# A minibinder against a UspA domain-containing protein

The binder covered a surface of loops and adjoining helices on its target, a UspA domain-containing protein from unclassified Gammaproteobacteria. Proline, isoleucine, tryptophan and methionine side chains lay there among scattered charges.

Target sequence: MTNYLVPIDLAEEEFSEKVVGTAVQMATGVEDAQIYLMTVIPGIPAGIDVRYAVRGEMHGSADYPLQEWKEEMSKRLGGFAAEHVPQSMRAGTVVRNGTVYREIVEVAKDLDIGQIVMGAHSPTLADFLLGPNSARVARHAGCTVTVVREK

Starting 90-residue minibinder: MSLLEKYLEFYKKVMKNPALKEGLLIALKKSKEEEPDKEAVEELIKVIEAGDKASPEELADAVERFLNAYSPRMQRYMEWWIEHQLKKLQ

Predicted structure:
């Protein structure tokens, strides 16, 4: 059984479709291929963080906004997987928060992943975030890493 | 509705609730040094503390500056979060 891990960025829908599509295409010729989608979500900015007020009487006691945030992102990732990964190879989804490349490498180890398929999003003037994560994953992963380019 | 308009709707509710207002101030003060624009956070704190003495324009300007400090990618996540929160408040 060949397990694929496909990290995507839900905020980059069009490019994520390309990354997942590439993984599906690669996996189509592989017996018993299974695809996991994952995403690493950002933390909640302080200006929208009301966790200290959830109970009114207690400070720092509620982790509710982060848990709710992860649940919402899990629903979105599941919907994305249902839309873009054939059911026969749809192994599951994983939502993490933290340092992007570290979370990817850790999940790949935990799921015994044979190949990571991830994007190297090209920088734009307004929205470049990414290049270093694919390089860091390739350096630290214990498995094959395929990098999907925008072109 | 724009990202700013959604956040202003959220802030209107927060400003009416003393517990939410205090909680938001605590979060802002604790994380100020880690935010992308510390000065924007300082101004936002001042406007929130001013309460009814601050104009709607002063609040809008402070919130807008705070939001604009985040990348477009982060703003998309922030928009999804606030949409979810506003639905719960209906």
């Amino acid at each position: 059984m060949t397990n694929y891990l496909v990290p995507i960025d839900l905020a980059e829908e069009e490019f994520s479709e390309k990354v997942v599509g590439t993984a599906v295409q690669m996996a189509t010729g592989v017996e018993d291929a299974q695809i996991y989608l994952m995403t690493v979500i950002p933390g909640i900015p302080a200006g929208i963080d009301v966790r200290y007020a959830v109970r009114g009487e207690m400070h720092g006691s509620a982790d509710y906004p982060l848990q709710e945030w992860k649940e919402e992102m899990s629903k979105r990732l599941g919907g994305f997987a249902a839309e873009h990964v054939p059911q026969s190879m749809r192994a599951g989804t994983v939502v993490r928060n933290g340092t992007v490349y570290r979370e990817i490498v850790e999940v790949a180890k935990d799921l015994d992943i044979g190949q990571i398929v991830m994007g190297a999003h090209s920088p734009t003037l307004a929205d470049f975030l990414l290049g270093p994560n694919s390089a860091r994953v390739a350096r630290h992963a214990g498995c094959t890493v395929t990098v999907v380019r925008e072109k | 509705m724009s990202l700013l308009e959604k956040y202003l709707e959220f802030y209107k509710k927060v400003m009416k609730n003393p517990a939410l207002k205090e909680g938001l101030l605590i979060a802002l003060k604790k994380s100020k040094e880690e935010e992308p624009d510390k000065e924007a956070v300082e101004e936002l704190i001042k406007v929130i503390e001013a309460g009814d003495k601050a104009s709607p324009e002063e609040l809008a300007d402070a919130v807008e500056r705070f939001l604009n400090a985040y990348s477009p990618r982060m703003q998309r996540y922030m928009e999804w979060w606030i949409e979810h929160q506003l639905k719960k408040l209906q």

The binder's fifth helix ran from target Asp9 past Trp69 to Glu68, while its first, second and fourth helices met the target's Pro42–Asp49 loop. All structures and changes in binding were computed, not measured. Each mutant was compared with its parent, the best design up to that point.

## The fifth helix and its neighbors

The His84Arg/Gln85Asn/Lys88Met mutant was predicted to bind less avidly than the parent. In the binder's fifth helix, His84 had hydrogen-bonded to target Glu68, Lys88 had formed a salt bridge with it, and Gln85 had grazed it. The mutant could not be placed reliably on the target, so the responsible mutation remained unclear.

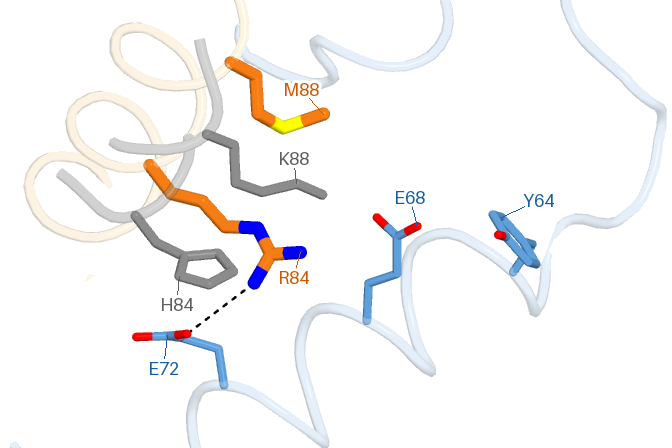
His84Arg and Lys88Met near target Tyr64, Glu68 and Glu72, with old side chains gray, new ones orange and target residues blue. In every panel, a dashed line is a polar contact in that particular model; the text follows the consensus of the predictions, so the two can differ.

The Lys30Tyr/Phe66Leu/Tyr77His variant showed sharply reduced predicted binding, with no dependable model of the complex. Binder Lys30 had rested on target Tyr52, and binder Phe66 on target Gly47. The fifth helix's Tyr77 had hydrogen-bonded to target Asp9 and the Leu10 backbone while packing against Ala11, Pro42, Trp69 and Met73. A shorter histidine probably could not span that site, although its effect was not isolated.

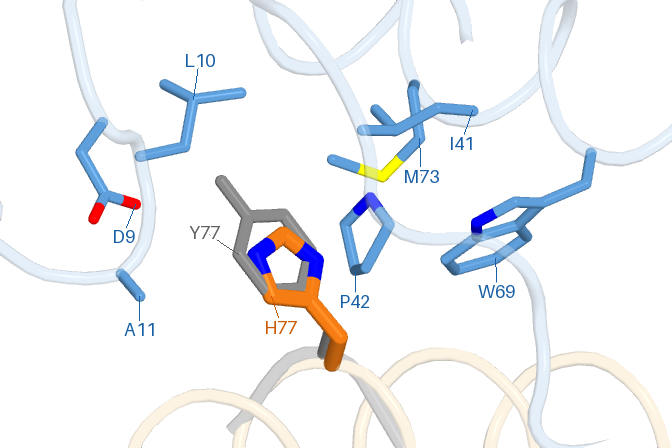
Tyr77His among target Asp9, Leu10, Pro42, Trp69 and Met73.

Against the parent, Tyr11Asn/Gly23Met/Trp80Glu likely lost heavily on binding, and its position on the target was uncertain. Binder Tyr11 had hydrogen-bonded to the target's Gly47 backbone, and binder Trp80 had covered target Leu10, Met73 and Arg76. Glutamate would put a charge on that partly nonpolar patch. Methionine might also have crowded the spot where the second helix's Gly23 skimmed target Asp49, Tyr52 and Ala53.

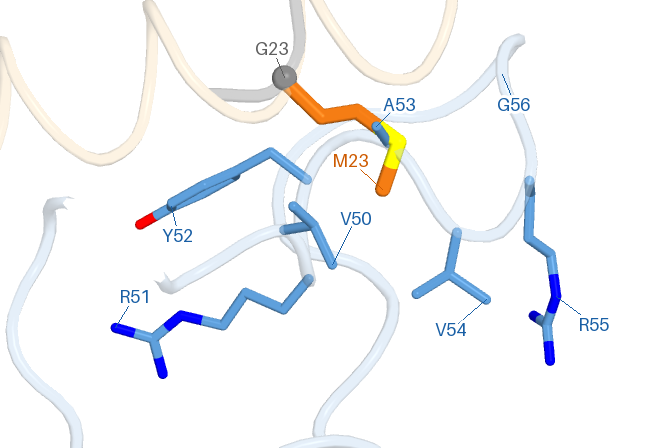
Gly23Met, overlaid on the parent's pose, beside target Val50, Tyr52 and Ala53.

The Ala19Glu/Leu24Arg/Arg76Glu variant was modelled as a far weaker binder than the parent, without a convincing pose. In the second helix, Ala19 had brushed target Ala53 and Leu24 had lain against target Gly47; the binder's own Arg76 had contacted target Ala11. Both second-helix mutations put charges at nonpolar contacts, plausibly a costly exchange.

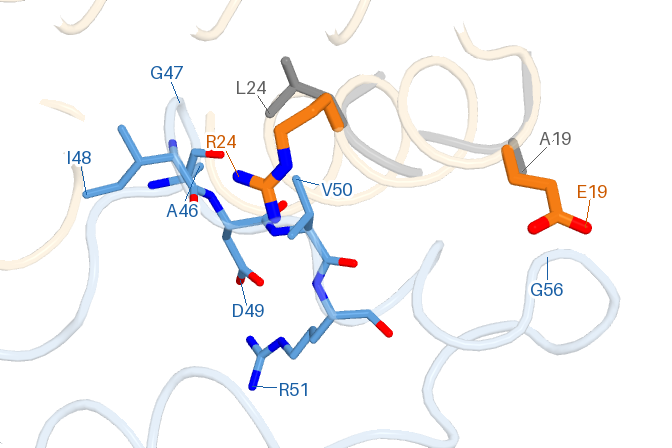
Leu24Arg and Ala19Glu, overlaid on the parent's pose, near target Gly47, Ile48 and Val50.

## Around the target's Gly47 loop

The Phe10Tyr/Leu28Phe mutant was expected to bind about as well as the parent. In the binder's first helix, Tyr10 kept the packing on target Ile48 and added a hydrogen bond to its backbone. Binder Phe28 retained target Gly47 but lost Ala46. Contacts with target Val50 appeared while others with Tyr52 vanished, so gains and losses may have cancelled. Neither mutation was kept.

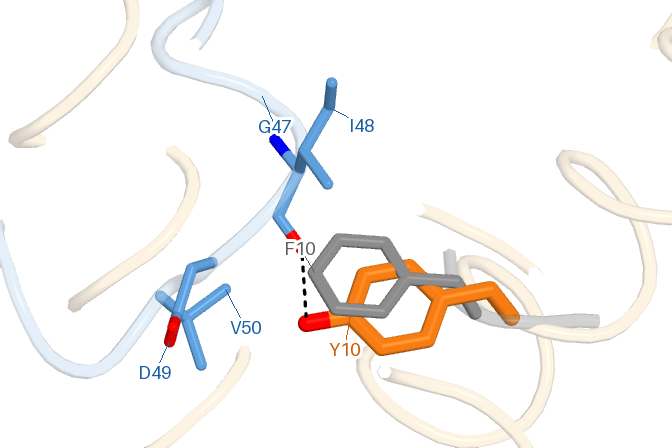
Phe10Tyr beside target Gly47, Ile48, Asp49 and Val50.

The Tyr7Asn/Leu28Met/Trp80Glu variant showed much poorer computed binding and no trustworthy pose. Binder Tyr7 had packed on target Ile48, and binder Leu28 on target Ala46 and Gly47. Trp80Glu had now appeared in two badly affected mutants with different companions, which cast suspicion on the loss of the indole ring.

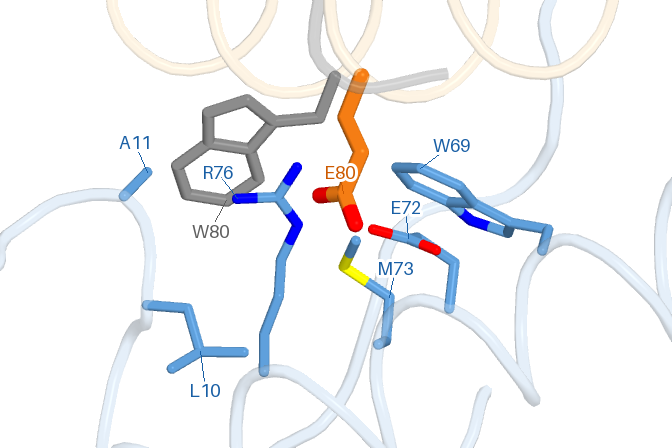
Trp80Glu, overlaid on the parent's pose, facing target Leu10, Trp69, Met73 and Arg76.

Glu22Asp/Tyr70Phe likely tied with the parent on binding and was not carried forward. Binder position 22 made no persistent target contact with either acid. In the loop before the fifth helix, Phe70 only grazed target Pro45, where tyrosine had packed, while new contacts formed elsewhere with target Ile48, Val50 and Trp69. The hydroxyl seemed dispensable.

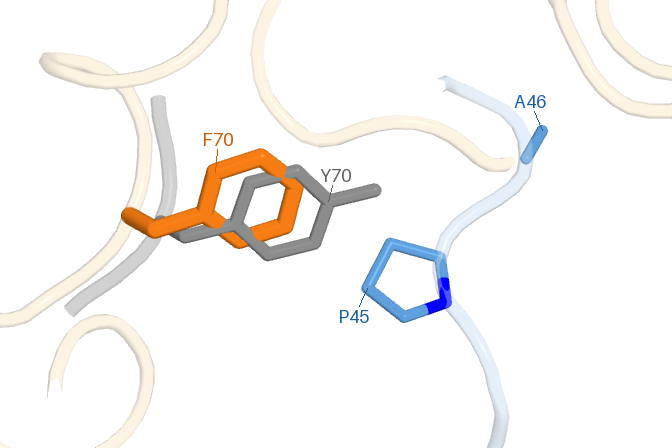
Tyr70Phe next to target Pro45 and Ala46.

## The face around target Asp9 and Trp69

The Glu22Leu/Ile26Thr/Tyr77Phe variant was a much weaker binder than the parent in the prediction, which gave no reliable complex. Binder Glu22 had lacked a lasting contact, and binder Ile26 had leaned on target Tyr52. Phenylalanine at 77 preserved the ring but removed the hydroxyl, the natural partner for target Asp9 and the Leu10 backbone. That was a plausible cause, though not separately tested.

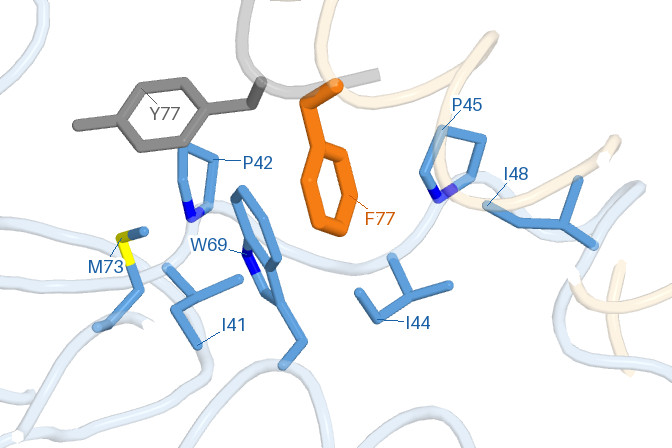
Tyr77Phe among target Ile41, Pro42, Trp69 and Met73.

The Arg76Ile/His84Thr mutant was predicted to bind much as the parent did, and was set aside. Binder Ile76 packed on target Ala11 as arginine had, suggesting that this contact needed no charge. Binder Thr84 gave up histidine's hydrogen bond and packing with target Glu68 and merely brushed Glu72, so that bond did not appear essential.

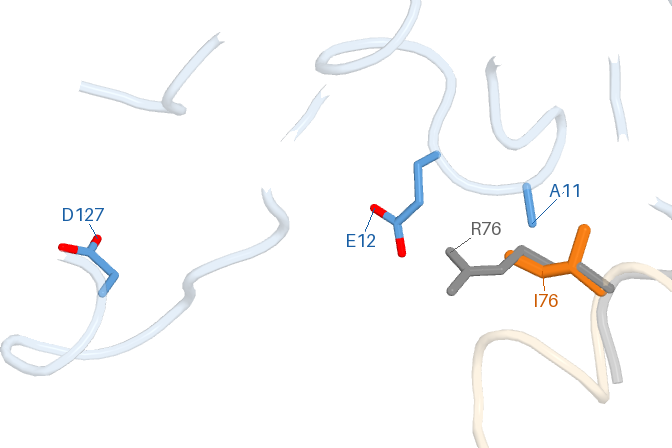
Arg76Ile near target Ala11, Glu12 and Asp127.

The Leu28Tyr/Arg76Tyr/Trp80Tyr variant showed a steep fall in predicted binding and could not be positioned with confidence. The original binder residues had contacted the target's Ala46–Gly47 segment, Ala11, and the Leu10/Met73/Arg76 patch, respectively. Tyrosine at 80 may have covered too little of that patch, though the other two new rings could also have fitted poorly.

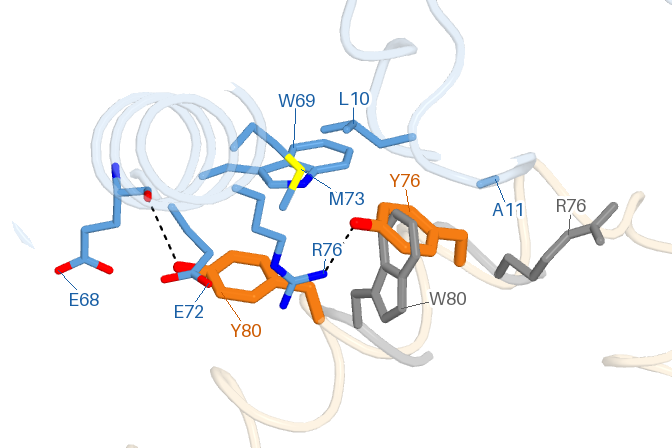
Trp80Tyr and Arg76Tyr near target Leu10, Ala11, Trp69, Met73 and Arg76.

## From target Val50 across to Asp9

Against the parent, Phe10Leu/Ile26Met/Lys88Leu likely won on binding, and it became the new parent. Binder Leu10 packed on target Val50 instead of Ile48, and binder Val14 joined it there. Binder Met26 lost the contact with target Tyr52, while Leu88 exchanged the salt bridge for glancing contacts with target Arg51 and Glu68. The hydrogen bond to the target's Gly47 backbone passed from binder Tyr11 to Tyr7. Repacking around Val50 may have helped, but no single mutation could be credited.

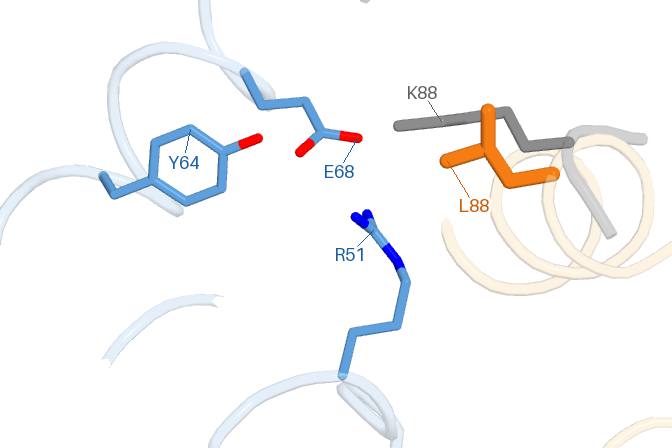
Lys88Leu near target Arg51, Tyr64 and Glu68.

The Leu67Asn/Tyr77Met variant was computed to be far weaker than this parent. Asn67, in the binder's fourth helix, lost a marginal contact with target Ile48. Binder Met77 still packed on target Pro42 and Trp69 and reached Ile41, but lost both hydrogen bonds and the contacts with Ala11 and Met73. Nonpolar packing alone apparently could not replace the tyrosine.

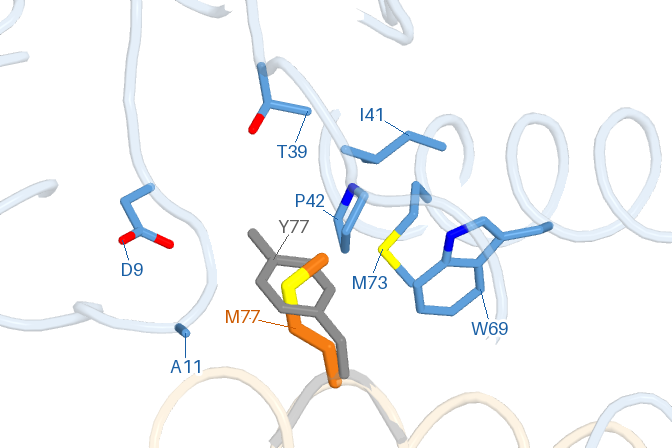
Tyr77Met among target Asp9, Ile41, Pro42, Trp69 and Met73.

The Met26Phe/Lys30Arg/Met78His mutant was expected to bind far less avidly than the parent. Binder Phe26 and Arg30 both gained packing on target Tyr52, and the arginine hydrogen-bonded to it. However, binder His78 kept only target Pro45 where methionine had also reached Ile48, and binder Leu10 and Val14 left target Val50. A polar ring probably suited this nonpolar site poorly, and the Tyr52 contacts did not compensate.

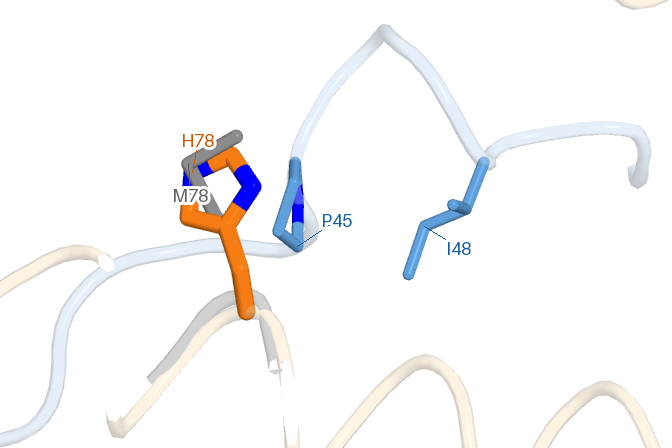
Met78His beside target Pro45 and Ile48.

The Tyr7Asn/His84Leu variant showed improved predicted binding and took over as parent. Binder Asn7 lost tyrosine's contacts with target Gly47 and Ile48, while binder Leu84 traded the hydrogen bond to target Glu68 for packing on both Glu68 and Trp69. Binder Leu20, Leu24 and Ala27 settled onto target Val50, Ile48 and Gly47 as the first helix left Val50. Leucine against the tryptophan was an attractive explanation, though not isolated. Tyr7Asn was evidently tolerable here, adding to the earlier suspicion of Trp80Glu.

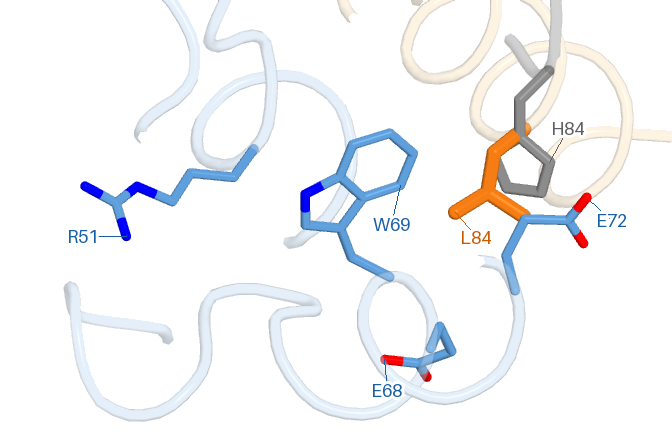
His84Leu near target Glu68, Trp69 and Glu72.

Arg73Pro/Trp80Phe likely lost to the parent by a wide margin on binding, and no credible pose emerged. Binder Arg73 had formed a salt bridge with target Asp9 and packed on Ala11, Asp127 and Phe128. Proline removed that charge and might have distorted the start of the fifth helix. Binder Phe80 offered a smaller ring where tryptophan had spanned target Leu10, Ala11, Trp69, Met73 and Arg76.

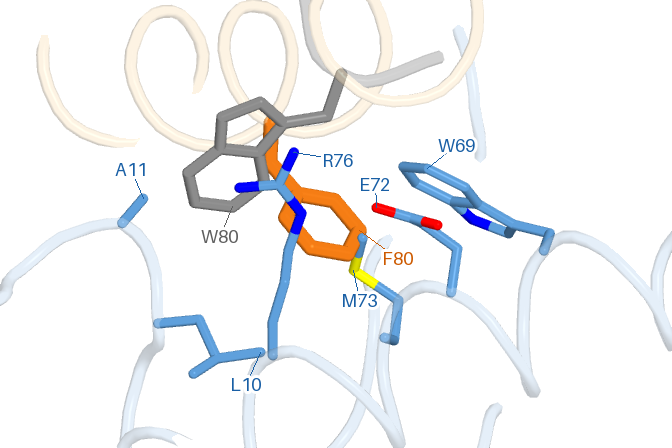
Trp80Phe, overlaid on the parent's pose, facing target Leu10, Trp69, Met73 and Arg76.

## What this surface asks of a binder

The best design carried Tyr7Asn, Phe10Leu, Ile26Met, His84Leu and Lys88Leu. It was predicted to bind far better than the starting design, with a confidently modelled interface.

Final sequence: MSLLEKNLELYKKVMKNPALKEGLLMALKKSKEEEPDKEAVEELIKVIEAGDKASPEELADAVERFLNAYSPRMQRYMEWWIELQLKLLQ

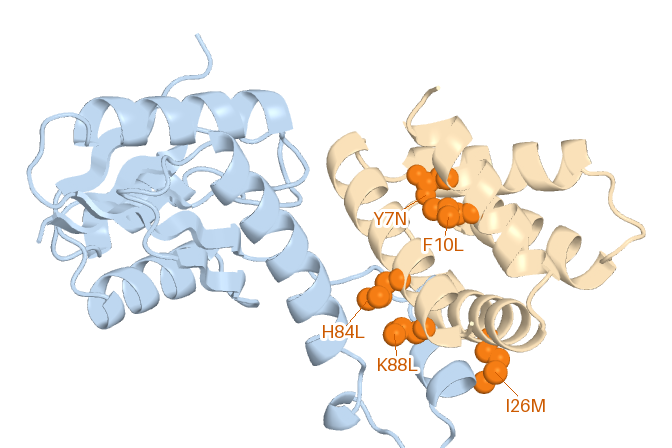
The final complex, with the target pale blue, the binder pale orange and side chains that differ from the start as orange spheres.

The predictions favored an interface built on the binder's fifth helix. Tyr77 supplied both a ring and hydrogen bonding at target Asp9 and Leu10, and Trp80 laid a broad face over target Leu10, Trp69 and Met73. Every mutant replacing either fared far worse, though always with other mutations present. Binder Arg73 provided a positive charge for target Asp9, while Met74, Met78 and the untested Trp81 gave nonpolar cover to target Pro42, Ile44, Pro45 and Ile48.

Near target Glu68 and Trp69, the favored design had leucines at binder positions 84 and 88 in place of polar pairings. Across the target's Gly47–Val50 stretch, it used the nonpolar Leu20, Leu24, Ala27, Leu28 and Phe66, with Ser31 and Glu35 hydrogen-bonding to the Gly47 backbone. The predictions argued, with the same caveat about combined mutations, against smaller side chains at binder 77 or 80, charge at 24, proline at 73, and giving up nonpolar packing at 78 for contacts with target Tyr52.